The target was a Zn-ribbon domain-containing OB-fold protein from Nitrospirota.

Target sequence: MARKKKEPRPDVVPFEIPDRIEMNYRYSYGGISPFFRAIKEEANLLGSRCARCKKTYLPPRINCSQCYRPTKWVPLGNEGTVITCTTVYYATSRFFSKTPFVCAYIRVDGADTLLLQNIILDDVTQARPGIRVRALFRPERKGEMADFYFVPV

Starting design, a 71-residue minibinder: GLTIEITITKRSGNRPREALDEIQKGLIIAFAQDEPLTITVYDGDEKILEVEATPDNDEEAVKKVLEILNS

Predicted starting complex, target first:
Amino acid sequence: MARKKKEPRPDVVPFEIPDRIEMNYRYSYGGISPFFRAIKEEANLLGSRCARCKKTYLPPRINCSQCYRPTKWVPLGNEGTVITCTTVYYATSRFFSKTPFVCAYIRVDGADTLLLQNIILDDVTQARPGIRVRALFRPERKGEMADFYFVPV
Amino acid sequence: GLTIEITITKRSGNRPREALDEIQKGLIIAFAQDEPLTITVYDGDEKILEVEATPDNDEEAVKKVLEILNS
């Protein structure tokens, strides 16, 4: 742990500051790789369902949180409702990237849980709980959460 | 159980957007396995926040992280 710089992927910025990403686990994507593969290959949101408890998870869970039985994969649509959202302002960041941006907890239709993701819209003041949104997938995907975002319906 | 942690360094530029990407990945990996996610935020070498996100409180934990990065 003496090294200050660990990165699972390269990040390069004009005035580099050491980044540290530390993940202490024995398992990476394994049991949820179908979720990320569906994003990459199908441009689709894949949830997981416990039929016994009648609960559909997105993001997926390997086992049900209530009965602990294994879940089964179910494809979901790409529309949902914003449940909560936060606009991130970075007054001095206009020089580096698009700000402000909105991040939100979204209930995708068919899911019983919330998905954290960003919303892109021209006027961030229109982002509020209750608005309808749909997922848009980037044409070139790596199987990552950055492969998609939401926009107002 | 397995401990899942991410570390975010506050800096100028795209930090909140990059932080969202790491938080999303961490939450998905941790919660899929019924594990909490520990999020630690640094400003330079100084730890300025440490929170534990669980399915019961992840929205509040994430809000704290984004607010401190937005300050």
């Amino acid at each position: 742990m003496a090294r200050k710089k660990k990165e699972p992927r390269p990040d390069v910025v004009p005035f580099e500051i050491p980044d540290r990403i530390e993940m202490n686990y024995r398992y990476s994507y394994g049991g949820i790789s179908p979720f990320f593969r569906a994003i990459k290959e199908e441009a689709n949101l894949l949830g997981s369902r416990c039929a016994r408890c009648k609960k559909t998870y997105l993001p997926p869970r390997i086992n049900c949180s209530q009965c602990y039985r294994p879940t089964k994969w179910v494809p979901l649509g790409n529309e949902g409702t914003v449940i909560t959202c936060t606009t991130v302002y970075y007054a001095t960041s206009r020089f580096f990237s698009k700000t402000p941006f909105v991040c939100a907890y979204i209930r995708v239709d068919g899911a019983d849980t919330l998905l954290l993701q960003n919303i892109i819209l021209d006027d961030v003041t229109q982002a509020r709980p209750g608005i309808r949104v749909r997922a848009l997938f980037r044409p070139e995907r790596k199987g990552e959460m950055a492969d998609f975002y939401f926009v107002p319906v | 159980g397995l401990t899942i942690e991410i570390t975010i360094t506050k800096r100028s530029g795209n930090r909140p957007r990059e932080a969202l990407d790491e938080i999303q990945k961490g939450l998905i990996i941790a919660f899929a396995q019924d594990e909490p996610l520990t999020i630690t935020v640094y400003d330079g070498d100084e730890k300025i926040l440490e929170v534990e996100a669980t399915p019961d409180n992840d929205e509040e934990a994430v809000k704290k992280v984004l607010e401190i990065l937005n300050s």

All structures were computer models, and every effect on binding was predicted from those models rather than measured.

The first candidate carried the binder edit Gln24→Ile, which was expected to reduce affinity greatly. In the binder's first helix, Gln24 had rested against target Leu116 and Met145 while forming hydrogen bonds to target Gln117 and the Leu116 backbone. With isoleucine, no reliable bound arrangement emerged. An isoleucine side chain cannot form hydrogen bonds, so losing the amide was a likely cause. The starting sequence remained the best design so far.

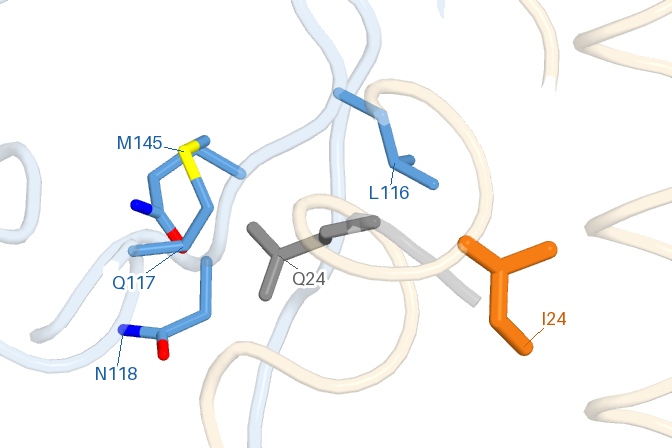
Gln24→Ile is overlaid on the earlier design's pose, with the old side chain in gray, the new one in orange, and target Leu116, Gln117, Asn118 and Met145 in blue. Here and below, any dashes link polar atoms that lie close in one sampled model; the text goes by what most predictions agree on, which may be fewer bonds.

With Pro55→Ser, predicted binding was essentially unchanged. The proline, in a binder loop, had only grazed target Arg61, and serine found no lasting partner. Although the binder shifted on the target, the rigid proline ring seemed to matter little, and the edit was not kept.

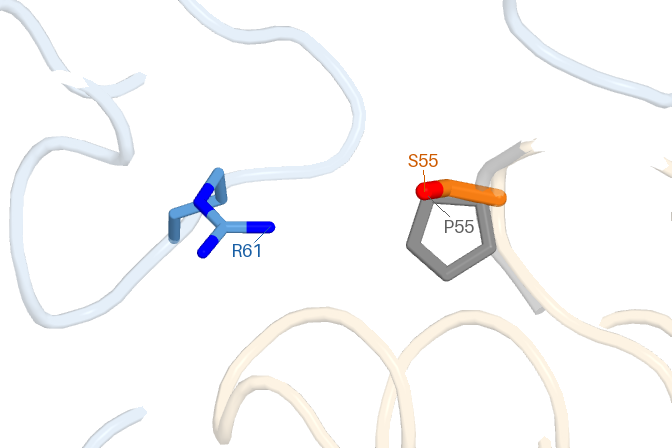
Pro55→Ser is shown with target Arg61.

The edit Ala32→Val reduced predicted binding and was dropped. Ala32, in the binder's first helix, had nestled against target Ile32 and shared a backbone hydrogen bond with target Ile62. Valine still met Ile32 and also reached target Pro60, but the binder moved and the hydrogen bond disappeared. The branched side chain may have been too bulky where the two backbones approached closely.

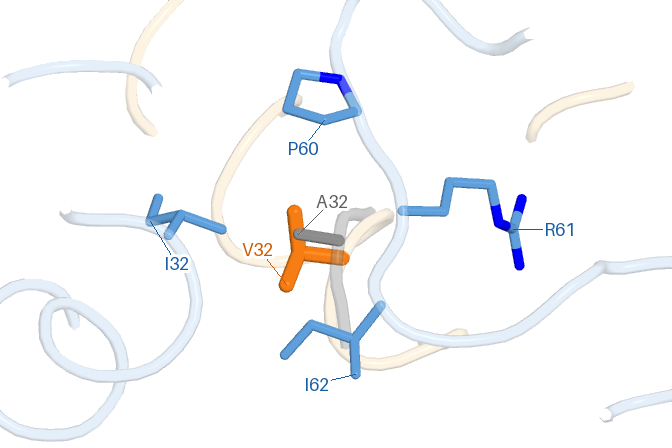
Ala32→Val is shown among target Ile32, Pro60, Arg61 and Ile62.

For the candidate bearing Gln24→Leu, predicted binding was sharply reduced. Like isoleucine, leucine gave no dependable model of the complex and was rejected. Leucine generally suits helices and could in principle pack against target Leu116 and Met145, so the two results together suggested that this site needed glutamine's hydrogen bonding as well as its bulk.

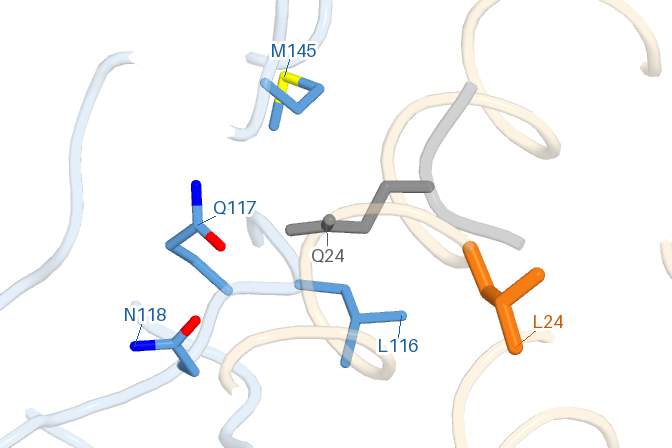
Gln24→Leu is superimposed on the earlier pose beside target Leu116, Gln117, Asn118 and Met145.

Asp45→Glu made no appreciable difference to predicted binding. The edit lengthened an acidic side chain in a binder loop, and neither version held a stable contact with the target. The binder repositioned and brought its Ile6 against target Ile21, without evident benefit, so aspartate stayed.

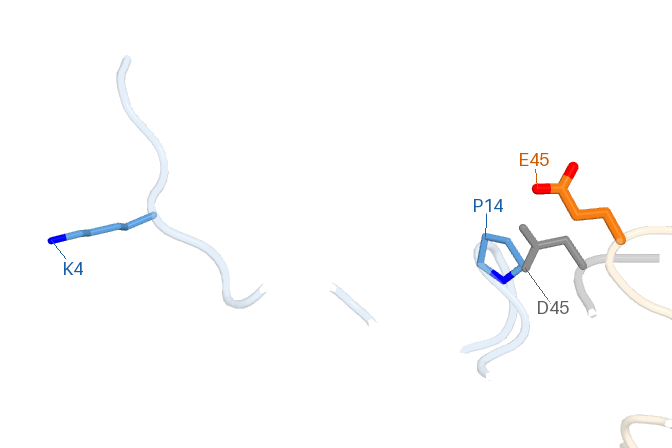
Asp45→Glu is drawn with target Lys4 and Pro14.

The next candidate, Gln33→Leu, left predicted binding about where it had been. This glutamine in the binder's first helix had brushed target Ile62, whereas leucine lay against target Ser28 in a shifted complex. A small polar residue offers leucine little hydrophobic surface, which may explain why the new contact brought no advantage. The edit was set aside.

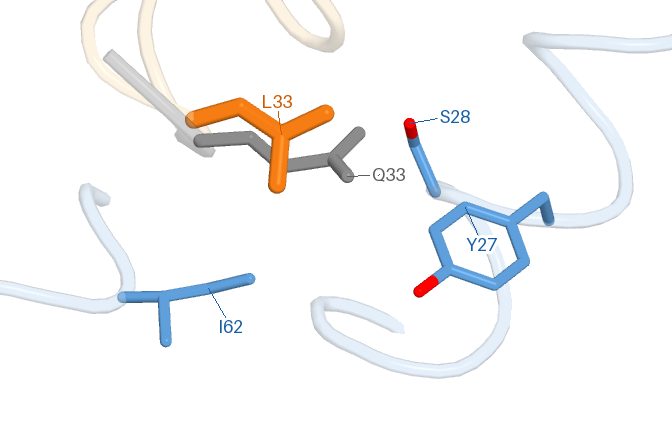
Gln33→Leu appears with target Tyr27, Ser28 and Ile62.

Ile23→Ser was expected to reduce affinity severely and was discarded. Ile23, also in the binder's first helix, had made only glancing contact with target Leu116, yet the serine candidate could not be placed reliably on the target. That contact alone did not explain so large an effect. Isoleucine may have supported the binder's own fold in a way that small, polar serine could not.

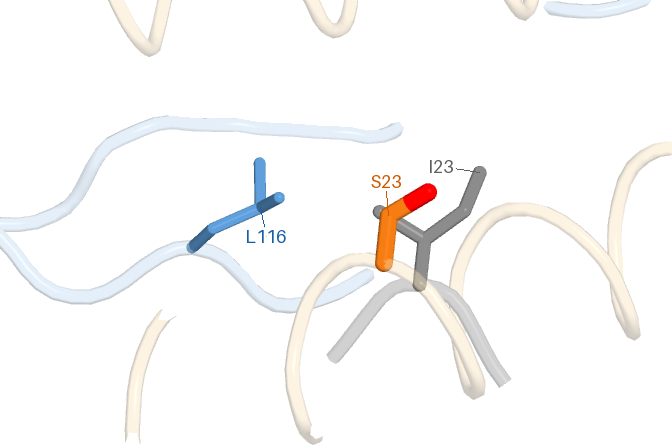
Ile23→Ser is shown beside target Leu116.

Predicted binding held roughly level after Thr7→Tyr. Threonine, in the binder's first strand, had no persistent target contact, and the larger tyrosine only skimmed target Phe15 and Glu22. The binder shifted and its Lys25 gained a hydrogen bond to target Tyr29, but these additions apparently counted for little. The starting sequence was still the best design so far.

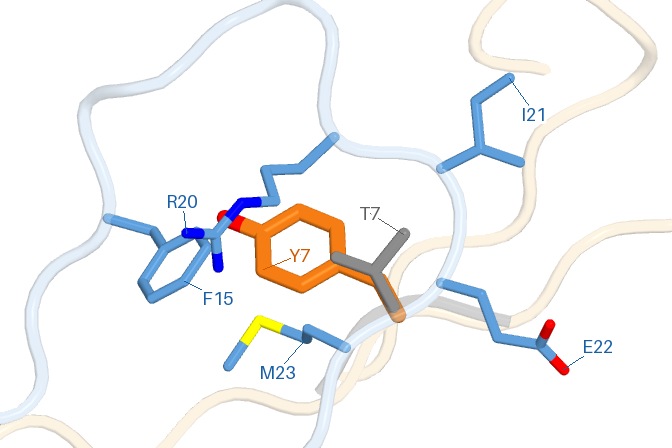
Thr7→Tyr is shown with target Phe15, Arg20, Ile21, Glu22 and Met23.

Ile28→Val was expected to enhance affinity. From the binder's first helix, Ile28 had occupied a hydrophobic patch formed by target Phe35, Phe36, Pro59 and Met145. Valine, one carbon smaller, kept all these partners as the binder adjusted its position. The contacts therefore gave no direct explanation, although the smaller side chain may have let the helix settle more comfortably. This candidate became the best design so far.

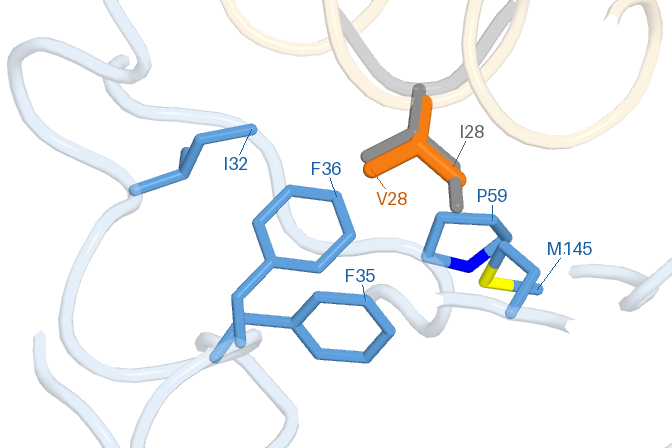
Ile28→Val is shown among target Ile32, Phe35, Phe36, Pro59 and Met145.

On that background, Lys25→Asn greatly improved predicted binding. Lysine, in the same binder helix, had only lightly touched target Tyr27, Tyr29 and Met145. Asparagine packed against Tyr29 and Met145 and formed a hydrogen bond to the Met145 backbone, suggesting that a short, neutral amide suited this spot better than a long, charged chain.

The accompanying shift affected other positions too. Binder Gln24 exchanged its hydrogen bonds to target Leu116 and Gln117 for one to target Asn118, binder Leu2 met target Ile21, and binder Leu66 left target Cys103. Asn25 was carried forward with Val28.

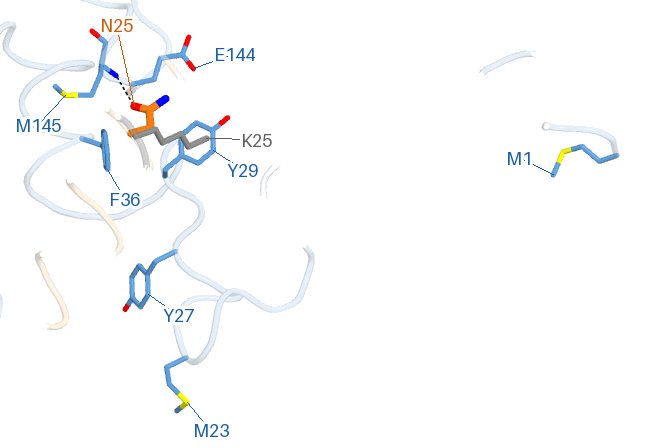
Lys25→Asn is shown with target residues including Tyr27, Tyr29, Phe36 and Met145.

The candidate with Asp21→Ile showed a steep reduction in predicted binding and was not retained. Asp21, in the binder's first helix, had lain against target Ala146, and its replacement left no trustworthy bound model. This modest contact did not account for the result, though a branched hydrophobic residue may have fitted poorly where a short, charged one had been.

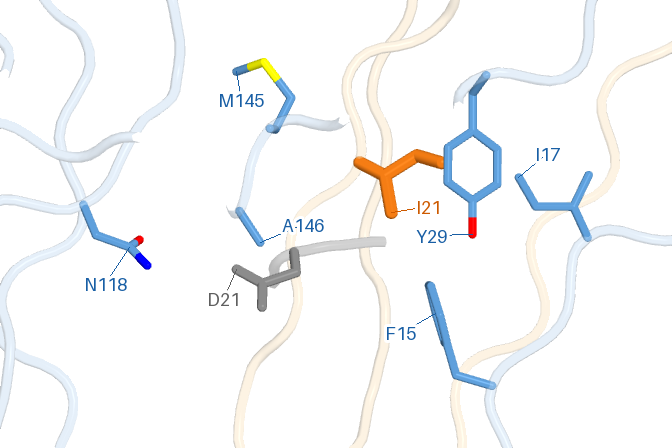
Asp21→Ile is overlaid on the earlier pose, with target residues including Tyr29, Asn118, Met145 and Ala146.

Asp45→Glu, now tested alongside Val28 and Asn25, left predicted binding practically unchanged. Neither acid engaged the target steadily from this loop. The binder moved and its Leu2 parted from target Ile21 at no apparent cost, and the edit was not adopted.

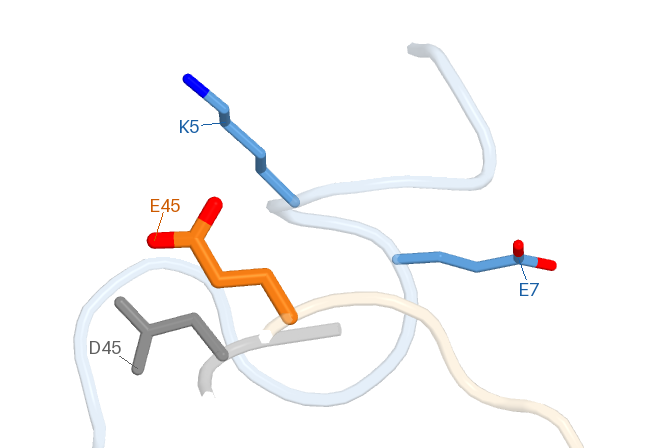
Asp45→Glu is drawn with target Lys5 and Glu7.

Thr3→Ser was expected to have little effect on affinity. In the binder's first strand, removing threonine's methyl group traded faint contacts with target Glu16 and Ile17 for a faint one with target Asn24. Binder Gln33 gained a hydrogen bond to the backbone of target Ser28 as the complex shifted, but this brought no clear advantage, and threonine was retained.

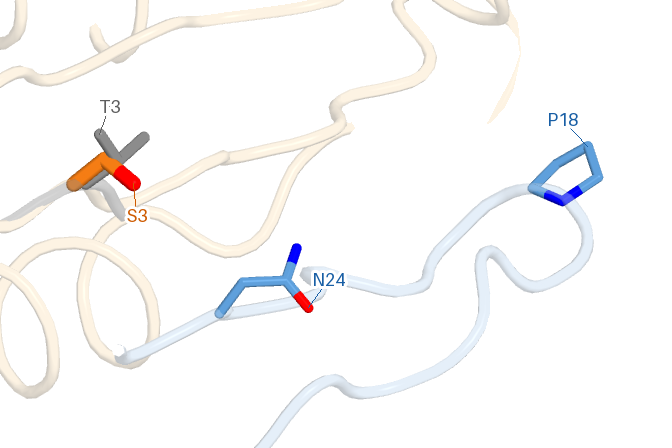
Thr3→Ser appears with target Pro18 and Asn24.

Predicted binding was improved by Thr9→Asn. Neither residue made a lasting target contact from this binder loop, so the effect was presumably indirect. In the shifted complex, binder Arg15 replaced binder Pro16 against target Tyr90, and binder Arg17 moved from target Phe101 to target Thr92 and Ser93. Binder Leu2 lost contact with target Ile21. Asparagine readily adopts turn conformations that threonine disfavors, and it may have reshaped the loop. The best design so far now carried Asn9, Asn25 and Val28.

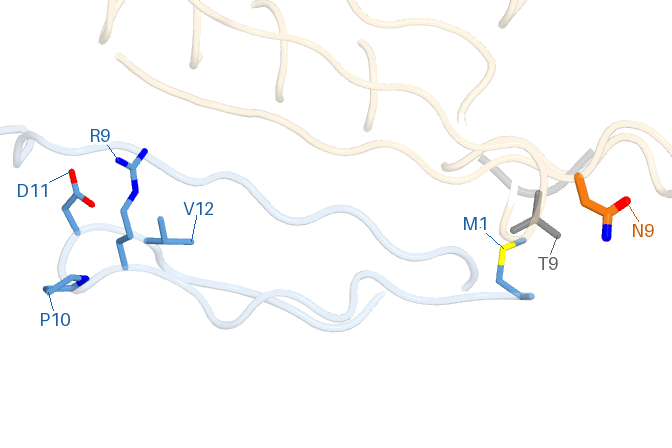
Thr9→Asn is shown with target Met1, Arg9, Pro10, Asp11 and Val12.

Leu27→Asp was expected to reduce affinity drastically. Leu27, in the binder's first helix, had made a hydrophobic contact with target Leu116, whereas the aspartate candidate had no credible bound arrangement. Burying a carboxylate against nonpolar side chains carries a high desolvation cost, which probably compounded the loss of packing. Leucine was kept.

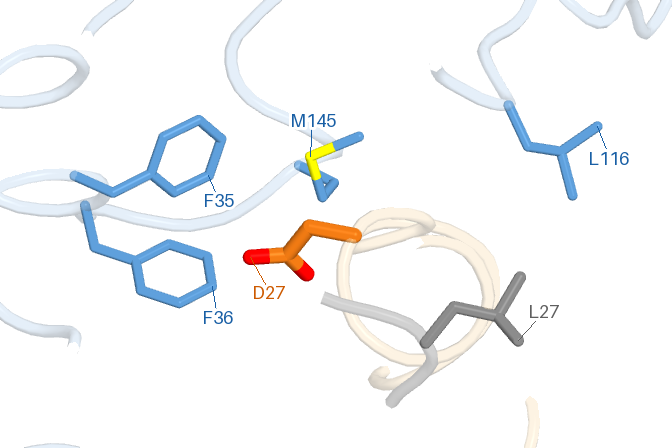
Leu27→Asp is laid over the earlier pose among target Phe35, Phe36, Leu116 and Met145.

When Ala32→Val was applied to the best design so far, predicted binding was greatly reduced. Valine kept the backbone hydrogen bond to target Ile62 and added both packing and a backbone hydrogen bond with target Pro60, but it left target Ile32. As the binder moved, its Arg15 and Arg17 lost their recently acquired partners, its Pro16 and Arg17 returned to their earlier ones, and its Ile29 met target Tyr25. Valine had now fared worse both with and without the Ile62 bond, pointing to displacement by extra bulk as a common cause. Alanine stayed.

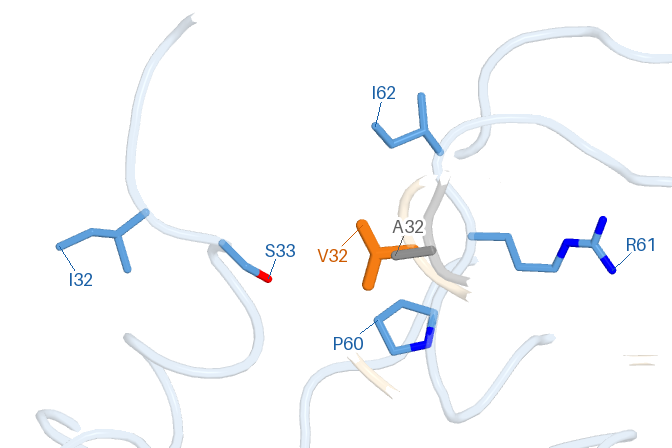
Ala32→Val is shown among target Ile32, Ser33, Pro60, Arg61 and Ile62.

The edit Thr3→Asn caused a large reduction in predicted binding and was rejected. Binder Thr3 had no stable target contact in this background, and asparagine merely grazed target Asn24, so local contacts explained little. The binder shifted, placing its Leu2, Ile4 and Pro16 against target Tyr27, Tyr25 and Tyr90, respectively. Meanwhile, its Arg15 left target Tyr90 and its Arg17 left target Thr92 and Ser93, losses that may have outweighed the gains.

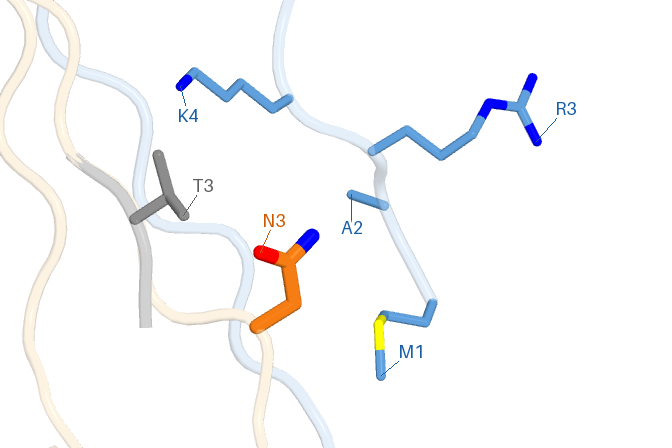
Thr3→Asn is shown with the old binder overlaid on the new pose, alongside target Met1, Ala2, Arg3 and Lys4.

Asn25→Lys, which restored the starting residue, was expected to reduce affinity strongly. Asparagine had packed against target Met145 and bonded to its backbone, while lysine turned to target Tyr25 for both packing and a hydrogen bond. In the altered complex, binder Gln24 lost its bond to target Asn118, binder Arg17 moved from target Thr92 and Ser93 to Phe101, and binder Pro16 met target Tyr90 and Phe101. The reversal supported the inference that Asn25 helped position the helix, and asparagine was retained.

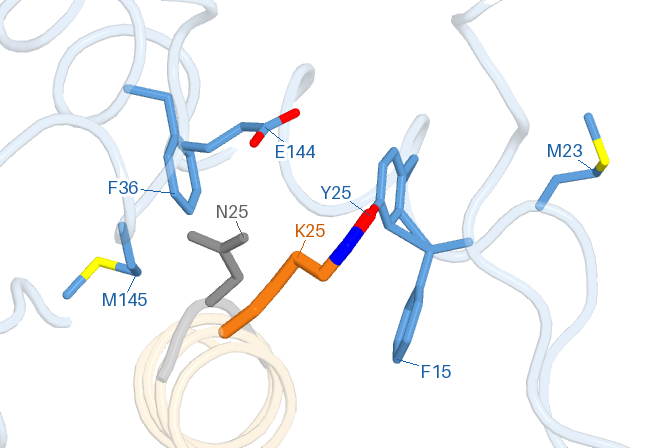
Asn25→Lys is shown with target residues including Tyr25, Phe36, Glu144 and Met145.

In the design containing Asn9, Asp45→Glu left predicted binding much the same. As before, neither side chain at this loop position had a steady partner on the target, and the edit was not carried forward.

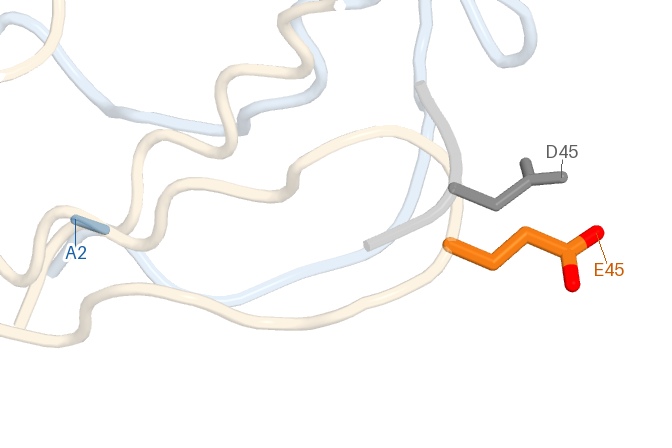
Asp45→Glu is drawn with target Ala2.

The best design overall combined Thr9→Asn, Lys25→Asn and Ile28→Val. Its interface was modelled with confidence, and its predicted binding was greatly improved over that of the starting design.

Final sequence: GLTIEITINKRSGNRPREALDEIQNGLVIAFAQDEPLTITVYDGDEKILEVEATPDNDEEAVKKVLEILNS

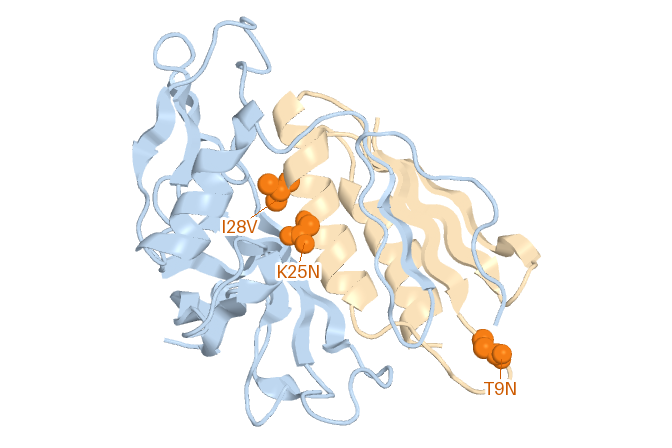
The whole final complex is shown with the target in pale blue, the binder in pale orange, and the side chains from Thr9→Asn, Lys25→Asn and Ile28→Val as orange spheres.

For this target, the predictions favored a binder whose first helix combined well-fitted hydrophobic side chains with neutral amides. Binder Leu27 covered target Leu116, and valine was preferred to isoleucine at position 28, against target Phe35, Phe36, Pro59 and Met145. Beside them, binder Gln24 and Asn25 formed hydrogen bonds to target Asn118 and the Met145 backbone, respectively. Small Ala32 suited the close approach to the backbone of target Ile62. Outside the helix, binder Asn9 was favored, perhaps because it helped set binder Arg15 and Arg17 against the target loop containing Tyr90, Thr92 and Ser93.

Other contacts in the final model were never tested by an edit. Binder Leu20 packed against target Phe101 and Cys103, and binder Asp34 formed a salt bridge with target Arg61. From the binder's second helix, Asp58 and Glu59 formed hydrogen bonds to target Tyr105 and Thr84, respectively, while Asn70 bonded to the backbone of target Thr87 and Tyr89.

In the binder, the predictions disfavored aliphatic replacements for Gln24, isoleucine at position 21, serine at 23, lysine at 25, aspartate at 27, valine at 32 and asparagine at 3. They were largely indifferent to serine at 3 and to the edits tried at 7, 33, 45 and 55, where adding a peripheral contact was not by itself enough to improve predicted binding.